Mutating a nanobody against the secretion system chaperone SscA

The target is SscA from Paludibacterium, possibly a single domain of it: MRTTATLAEYLHQGVTLQALLDIDPADLDTVYASACQLFERQDFAGAKKPLVLLTRLSHWQFDYWLALGLTCQRLGEHEEAIHSFSQSAKLCMEDPRSAYFAGLSLHVLKQHASARLAFDTVLALCASKPQHQALKQKARQMLDLCREECP

The starting nanobody, numbered sequentially along its chain, is: QVQLVESGGGLVQAGGSLTLSCVASGRTFSTYSMGWFRQAPGKEREFVAAINSSGGSTNYADSVKGRFTISRDDAKNTVYLQMNSLKPEETAVYYCAASRGSGSFVLLEELAYWGQGTQVTVSS

Folding the sequences together gives this model.
């Protein structure tokens, strides 16, 4: 006996729209590469549109949410950036970049307690891993700044 | 999502050769563009070479063109940097980087995954 699931049931189970529409993953890779090129050229408004599309088509992709958050941050859209980083953090809790970049936007928004928590999280996630030591140092510098500005 | 480990660094005489390797673990290696960067003491990290996810497009810094070759072996999840005719000014820590993409490749530092680095020292 077979069971039949509706589109809504598949989406609630976490199946991506990309998979349901049978979109070739290579096409998403091409769109992402184009968005990164726009980002590199500092066309952040241009990069935002394809990144929004990518996060809707394949909402489990850490890289898409991180890139969208960075793009929003460069546009000064800090609330939207923090939302995007919260999505990327949920997808890979062990990658310290989501917390670090969220901390930067929280700092700009003057949400000092939340910014300190984010940077403390970065320190914990980086630990003694050699590949994260540069980011760990940046987080310590931000913690010092946060303490000086909000004793 | 991906962890990178470099190897093959060491001490070499000027004019000599070295091959660096970077082994990736984690998610599908074949979807990543791969690159090499280097950082000399007191200097900013600089681009050296990159190869796109399909292996069909490579790019090199002007200072290394004709002497360095990047290649990849997807079966071994490994990217290589063959360095020939090494110069003392190429003494640096060399880092492997990975970024998702296809077509013409671009590696963005904020979006890339980085290895821990391997030291290359070129003596006069």
């Amino acid at each position: 006996m077979r069971t039949t699931a509706t589109l809504a049931e598949y989406l609630h189970q976490g199946v991506t729209l990309q998979a349901l529409l049978d979109i070739d993953p290579a096409d998403l890779d091409t769109v992402y590469a184009s968005a990164c090129q726009l980002f590199e050229r500092q066309d952040f408004a241009g990069a935002k549109k394809p990144l929004v599309l990518l996060t809707r088509l394949s909402h489990w992709q850490f890289d898409y949410w991180l890139a969208l958050g960075l793009t929003c941050q460069r546009l000064g859209e800090h609330e939207e950036a923090i939302h995007s980083f919260s999505q990327s953090a949920k997808l890979c809790m062990e990658d310290p970049r989501s917390a670090y970049f969220a901390g930067l936007s929280l700092h700009v928004l003057k949400q000092h307690a939340s910014a300190r928590l984010a940077f403390d999280t970065v320190l914990a996630l980086c630990a003694s891993k050699p590949q994260h030591q540069a980011l760990k140092q940046k987080a310590r510098q931000m913690l010092d700044l946060c303490r000086e500005e909000c004793p | 999502q991906v962890q990178l480990v470099e190897s093959g660094g060491g001490l070499v005489q000027a004019g000599g050769s070295l091959t660096l390797s970077c082994v990736a673990s984690g998610r599908t290696f074949s979807t990543y563009s791969m690159g090499w960067f280097r950082q000399a003491p007191g200097k900013e990290r600089e681009f050296v070479a990159a190869i796109n996810s399909s292996g069909g497009s490579t790019n090199y810094a002007d200072s290394v063109k004709g002497r360095f070759t990047i290649s990849r072996d997807d079966a071994k999840n490994t990217v290589y940097l063959q360095m020939n005719s090494l110069k003392p000014e190429e003494t640096a820590v060399y880092y492997c980087a990975a970024s998702r993409g296809s077509g013409s490749f671009v590696l963005l530092e904020e979006l890339a995954y980085w290895g821990q680095g391997t030291q290359v020292t070129v003596s006069s």

All structures and binding effects here are computed predictions, not measurements.

1. The first candidate is E110H/L111Q, both in the binder's CDR3. E110 forms a salt bridge with target R74 and rests on F101, L111 sits against target L66, A67 and L70, and both hydrogen bond to target R97 through the backbone. Relative to the parent (the best design so far, here the starting one), the pair seems to strongly disfavor complex formation. The variant cannot be placed reliably on the target. A polar glutamine on a hydrophobic patch is a plausible cause, though the loss of the salt bridge could also contribute.

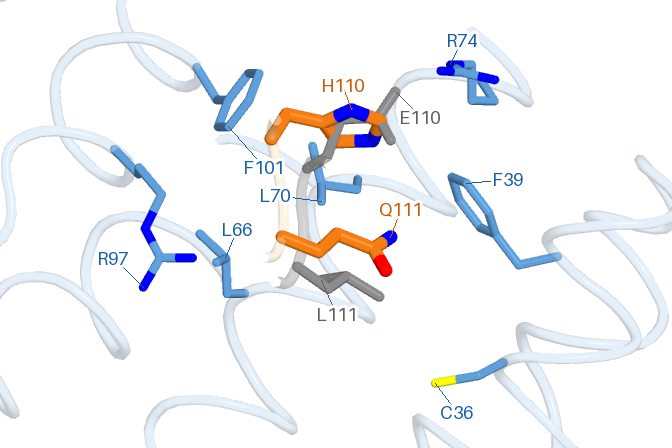
E110H/L111Q near target L66, L70, R74, R97 and F101, with old side chains in gray, new ones in orange and target residues in blue. Throughout, dashed lines are the polar contacts of just the one model drawn; the text counts only contacts that most of the models share.

2. Next is G101M/A112D, also in CDR3. G101 only grazes target D29 and A33, while A112 makes a backbone hydrogen bond to target R97. Judged against the parent, this variant's predicted hold on the target is much looser. No dependable binding geometry emerges. Methionine may be too bulky for the glycine's place, or aspartate may bring a charge too close to the hydrophobic contacts of binder L111, but the two effects cannot be separated.

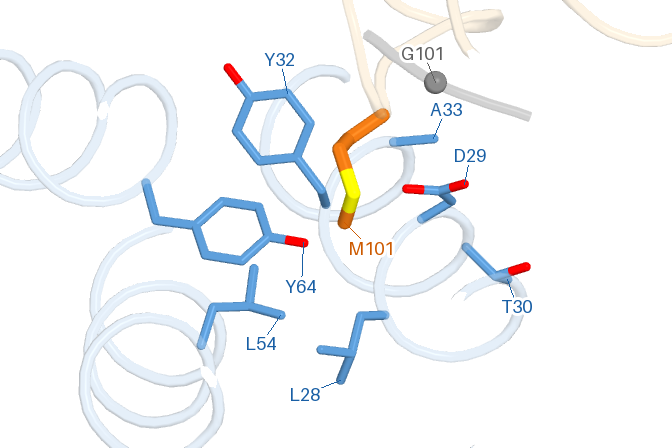
G101M overlaid on the parent's pose, near target D29, T30, Y32 and A33.

3. L107N changes a CDR3 leucine that has no consistent contact with the target. When it is modeled, the complex is stabilized, and this becomes the parent. N107 hydrogen bonds to the backbone of target E40 and lies against E40 and Q42, so an amide appears to suit this polar spot where a helix gives way to a loop. Nearby, binder R100, E110 and L111 gain contact with target C36, L70 and F39, respectively, while binder L108 loses C36.

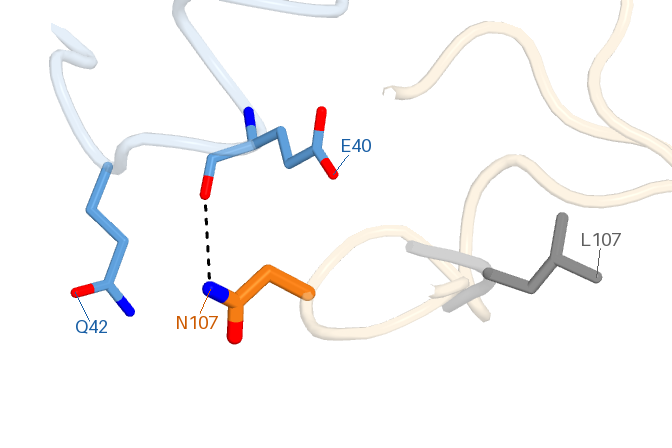
L107N beside target E40 and Q42, with the earlier binder overlaid on the variant's pose.

4. T28S is in CDR1, where the threonine just brushes target D29. The predicted outcome is essentially no change in affinity, so the parent stays. S28 does hydrogen bond to D29. An exposed hydrogen bond has to compete with water, which may be why it earns so little.

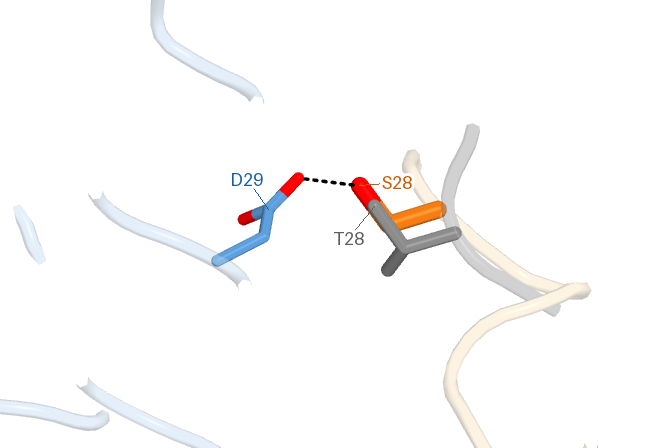
T28S beside target D29.

5. R100P/G101L alters adjacent CDR3 positions. R100 hydrogen bonds to the backbone of target D29 and lies along target Y32 and C36, and G101 lightly contacts target E40. The pair is likely a setback. The binder shifts, bringing P100 against target D63 and L101 against C36, F39, A67 and L70. New contacts appear elsewhere, including a hydrogen bond from binder Y32 to target D63, but binder S102 and S104 lose their hydrogen bonds to target E40. The leucine's hydrophobic contacts apparently do not make up for what the shift costs.

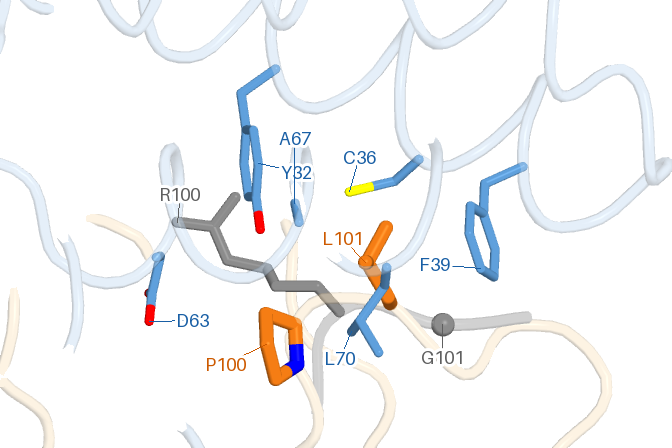
R100P/G101L among target Y32, C36, F39, D63, A67 and L70, with the earlier binder overlaid on the variant's pose.

6. R100I/Y113W replaces the same arginine, with its contacts to target D29, Y32 and C36, along with a CDR3 tyrosine that touches and hydrogen bonds to target D63. The variant's predicted affinity comes out far behind the parent's. The pose moves again: I100 meets target A67, W113 lands on target D95, P96, R97 and H132, and the serines' hydrogen bonds to target E40 disappear. Isoleucine has no polar tip and tryptophan has no hydroxyl, so the binder may be losing two anchors at once.

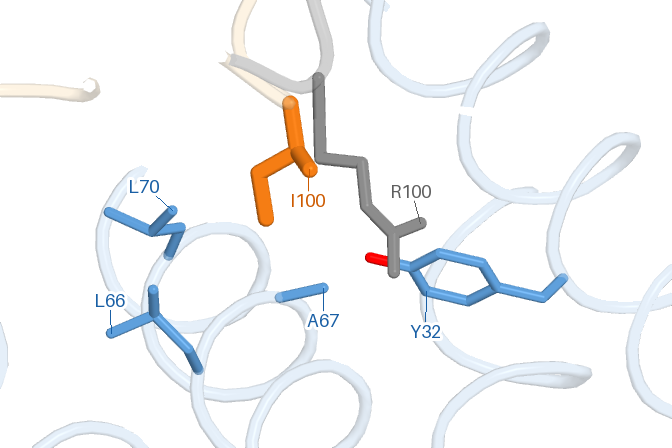
R100I near target Y32, L66, A67 and L70, with the earlier binder overlaid on the variant's pose.

7. L108V shortens a CDR3 side chain that leans on target E40. Relative to the parent, it seems to leave complex formation unaffected, and it is not carried forward. V108 still reaches E40, although binder L111 loses contact with target L66. A smaller aliphatic group appears to be enough here.

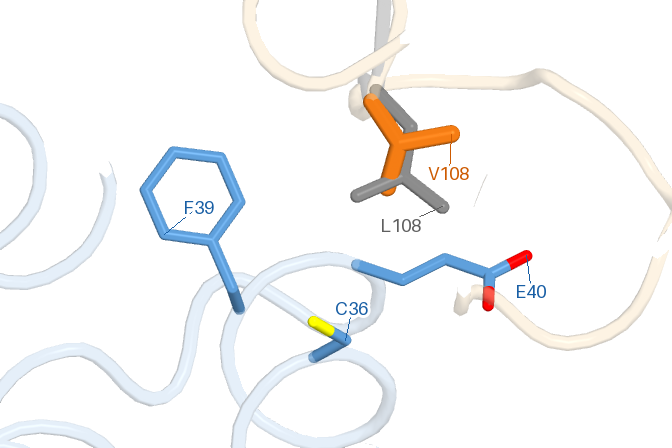
L108V near target C36, F39 and E40.

8. S102T/Y113N involves two CDR3 hydrogen bonders. S102 engages target E40 through both backbone and side chain, and Y113 rests on and bonds to target D63. The variant's computed grip is far looser than the parent's, and it finds no convincing position on the target. Asparagine probably cannot span the distance that tyrosine does, and threonine's extra methyl might crowd the bonds to E40. Either could be responsible.

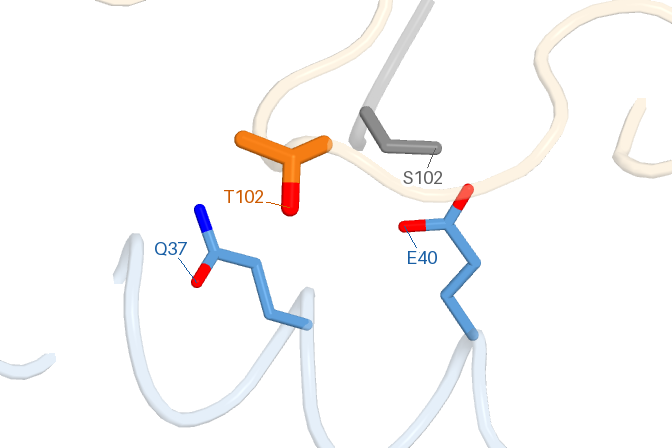
S102T overlaid on the parent's pose, beside target Q37 and E40.

9. T31R/E110P combines mutations in CDR1 and CDR3. T31 has no regular partner on the target, whereas E110 has its salt bridge with target R74, contacts with L70 and F101, and a backbone bond to R97. In the model, the pair stabilizes the complex, and both mutations enter the parent. R31 forms a salt bridge with target D29. P110 gives up the one with R74 but keeps the other contacts. Binder R100 also gains target A33, while binder Q1 loses target C92. The gain could come from the new charge pair, from proline stiffening the loop, or both. In this combination, at least, the R74 salt bridge is dispensable.

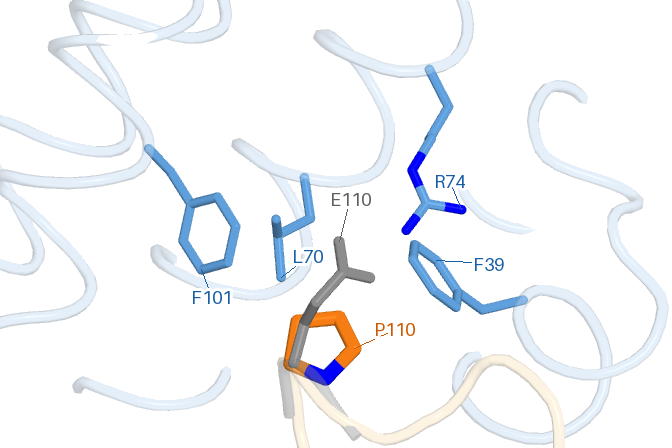
E110P among target F39, L70, R74 and F101.

10. L108R puts a positive charge on the CDR3 position that leans on target E40. The predicted result is a loss of affinity, and the parent is retained. R108 does form a salt bridge with E40, while binder L111 loses target L66. That lost contact is unlikely to be the whole explanation, since L108V loses it too without a penalty. More likely, a long charged side chain fits poorly beside target C36 and F39, and the salt bridge cannot pay for it.

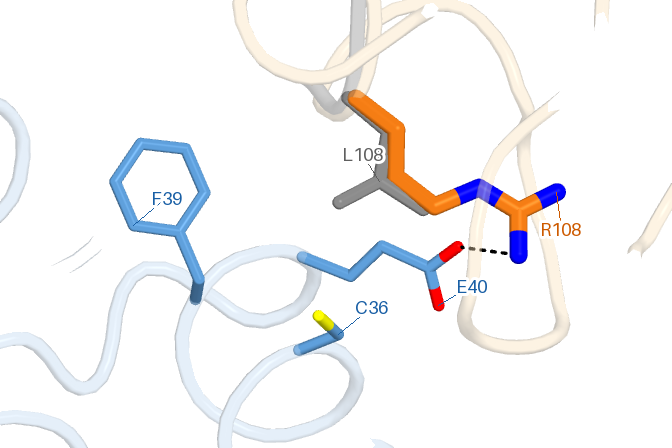
L108R near target C36, F39 and E40.

11. R100G removes a CDR3 side chain that now forms a salt bridge with target D29 and stretches across target Y32, A33 and C36. It is likely a major setback. The model no longer settles on a trustworthy complex. This single mutation points to R100 as an anchor, with its aliphatic stem covering the helix and its tip meeting the acid, although glycine may also loosen the loop.

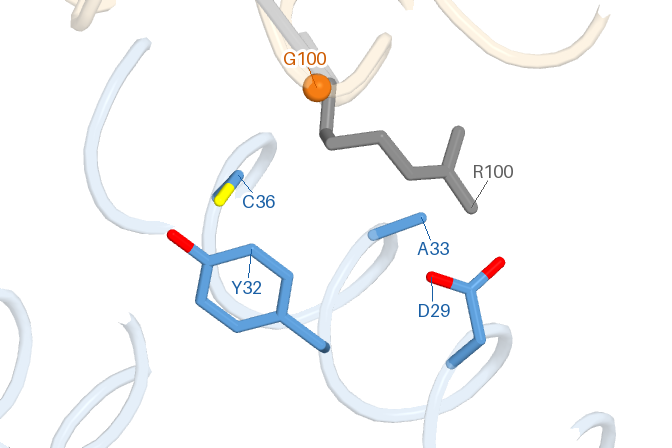
R100G overlaid on the parent's pose, near target D29, Y32, A33 and C36.

12. In V106R/P110I, both in CDR3, the valine only skims target E40, and the proline contacts target L70 and F101 and bonds through its backbone to R97. The variant's predicted affinity comes out behind the parent's. R106 and I110 make the same contacts as the residues they replace, so the contacts do not explain the drop. Losing proline's backbone restraint is one possibility, but neither mutation is tested alone.

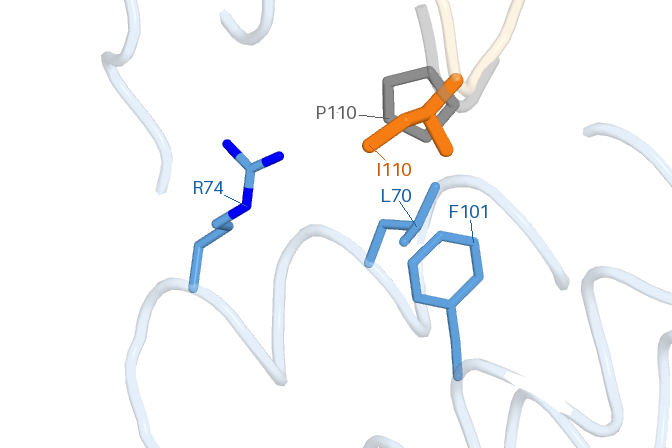
P110I beside target L70, R74 and F101.

13. L111E changes the CDR3 leucine nestled among target F39, L66, A67 and L70. Relative to the parent, it seems to heavily disfavor complex formation. No credible bound arrangement is found. Burying a carboxylate among nonpolar side chains means shedding water with little in return. The result also makes L111Q a likely contributor in candidate 1.

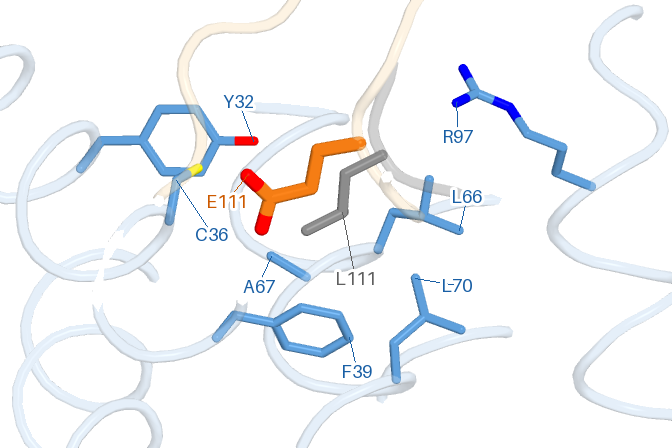
L111E overlaid on the parent's pose, among target Y32, C36, F39, L66, A67, L70 and R97.

14. G101N/F105I changes two CDR3 residues with only glancing contacts, G101 to target C36, Q37 and E40, and F105 to E40. The variant's predicted hold is much looser than the parent's. N101 meets target A33, and I105 has no lasting contact. Binder R100 loses target C36, and both the S102 backbone bond and the S104 bond to target E40 are gone. One or both of the original residues probably help shape the loop for their neighbors.

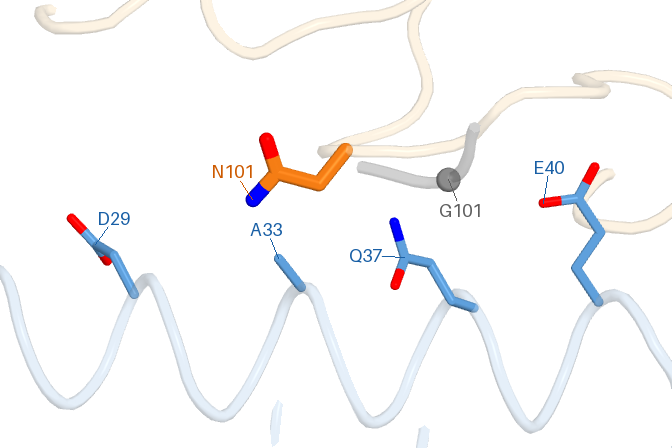
G101N near target D29, A33, Q37 and E40.

15. G101S on its own adds a small side chain where the CDR3 glycine skirts target C36, Q37 and E40. When it is modeled, the complex is destabilized. S101 only brushes E40. Binder L108 gains target F39, and binder Q116 loses target Q131. These changes explain little, but every candidate that replaces G101 falls behind, which suggests that the loop needs glycine's small size or backbone freedom.

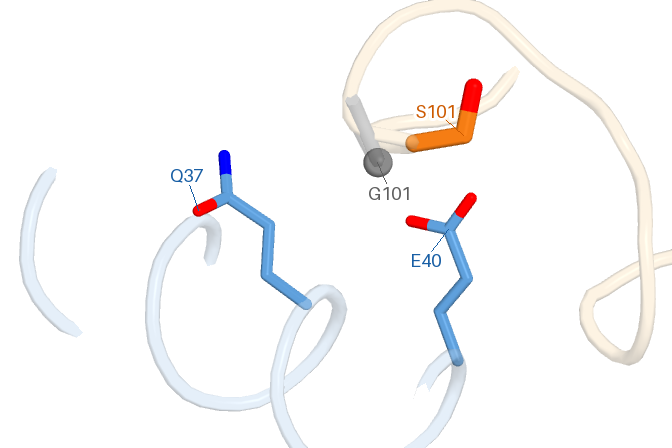
G101S beside target Q37 and E40.

16. Y32R replaces the binder's own Y32, a CDR1 residue in marginal contact with target D63. The prediction is a large loss of affinity. The variant has no well-defined placement, despite offering a positive charge near an aspartate. So faint a contact does not account for this, and the aromatic ring may instead support the binder's own loops.

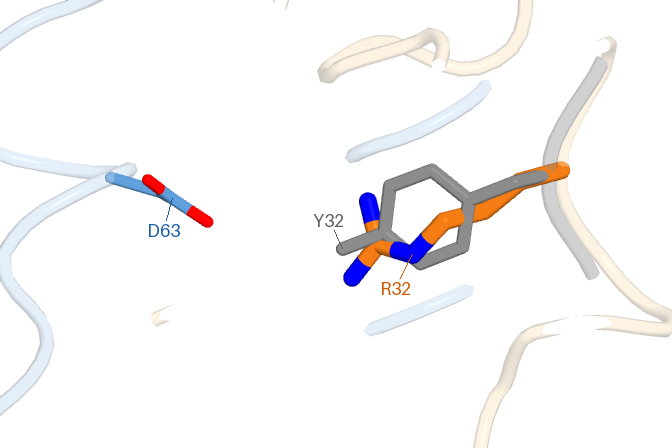
Binder Y32R overlaid on the parent's pose, beside target D63.

17. V106K/L108I changes two CDR3 residues near target E40, which V106 grazes and L108 leans on. The pair is likely an improvement, and it becomes the parent. K106 still only grazes E40, while I108 contacts both E40 and target C36, and binder R100 regains its hydrogen bond to the backbone of target D29. Isoleucine's shape may fit the helix surface better, and lysine may complement the nearby negative charge, but neither can be credited alone.

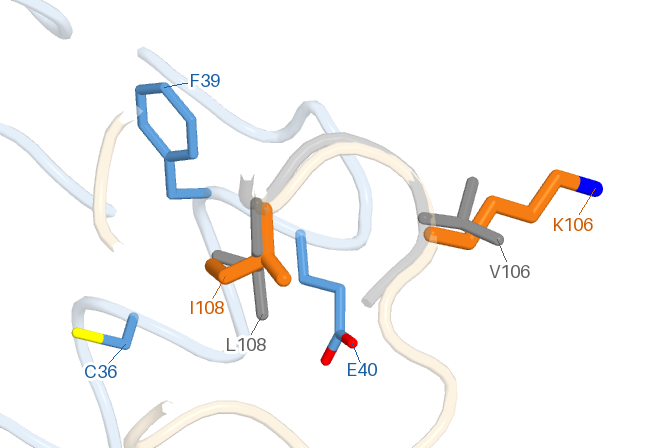
V106K/L108I near target C36, F39 and E40.

The best design overall is candidate 17, carrying T31R/V106K/L107N/L108I/E110P. It is predicted to bind far better than the start, with moderate confidence in the modeled interface.

Its sequence is: QVQLVESGGGLVQAGGSLTLSCVASGRTFSRYSMGWFRQAPGKEREFVAAINSSGGSTNYADSVKGRFTISRDDAKNTVYLQMNSLKPEETAVYYCAASRGSGSFKNIEPLAYWGQGTQVTVSS

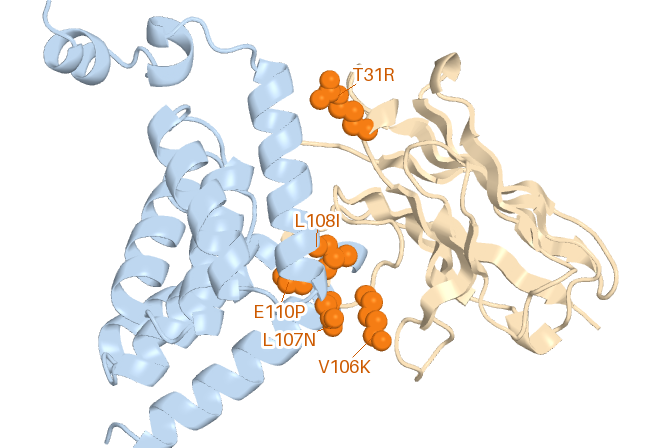
The final complex, with the target in pale blue, the binder in pale orange and side chains that differ from the start as orange spheres.

The predictions favor a binder whose CDR3 covers a hydrophobic patch and secures the acidic residues around it. Binder position 111 wants a nonpolar side chain such as leucine against target F39, L66, A67 and L70. Position 100 wants arginine, lying across target Y32, A33 and C36 to reach D29. Target E40 is held by hydrogen bonds from binder S102, S104 and N107, with an aliphatic residue at 108 alongside. Binder Y113 serves target D63, and the backbone at 110 and 112 engages target R97. Proline at 110, arginine at 31 and lysine at 106 belong to the favored design, though each arrives as half of a pair.

The same predictions argue against putting a charged or polar residue at binder 111, removing R100, adding a side chain at G101, or placing arginine at 32 or 108. They also suggest keeping Y113, although it is only changed alongside other mutations. An extra hydrogen bond or salt bridge does not guarantee a predicted gain, and variants that break the serines' bonds to target E40 fall behind even when they pick up contacts elsewhere.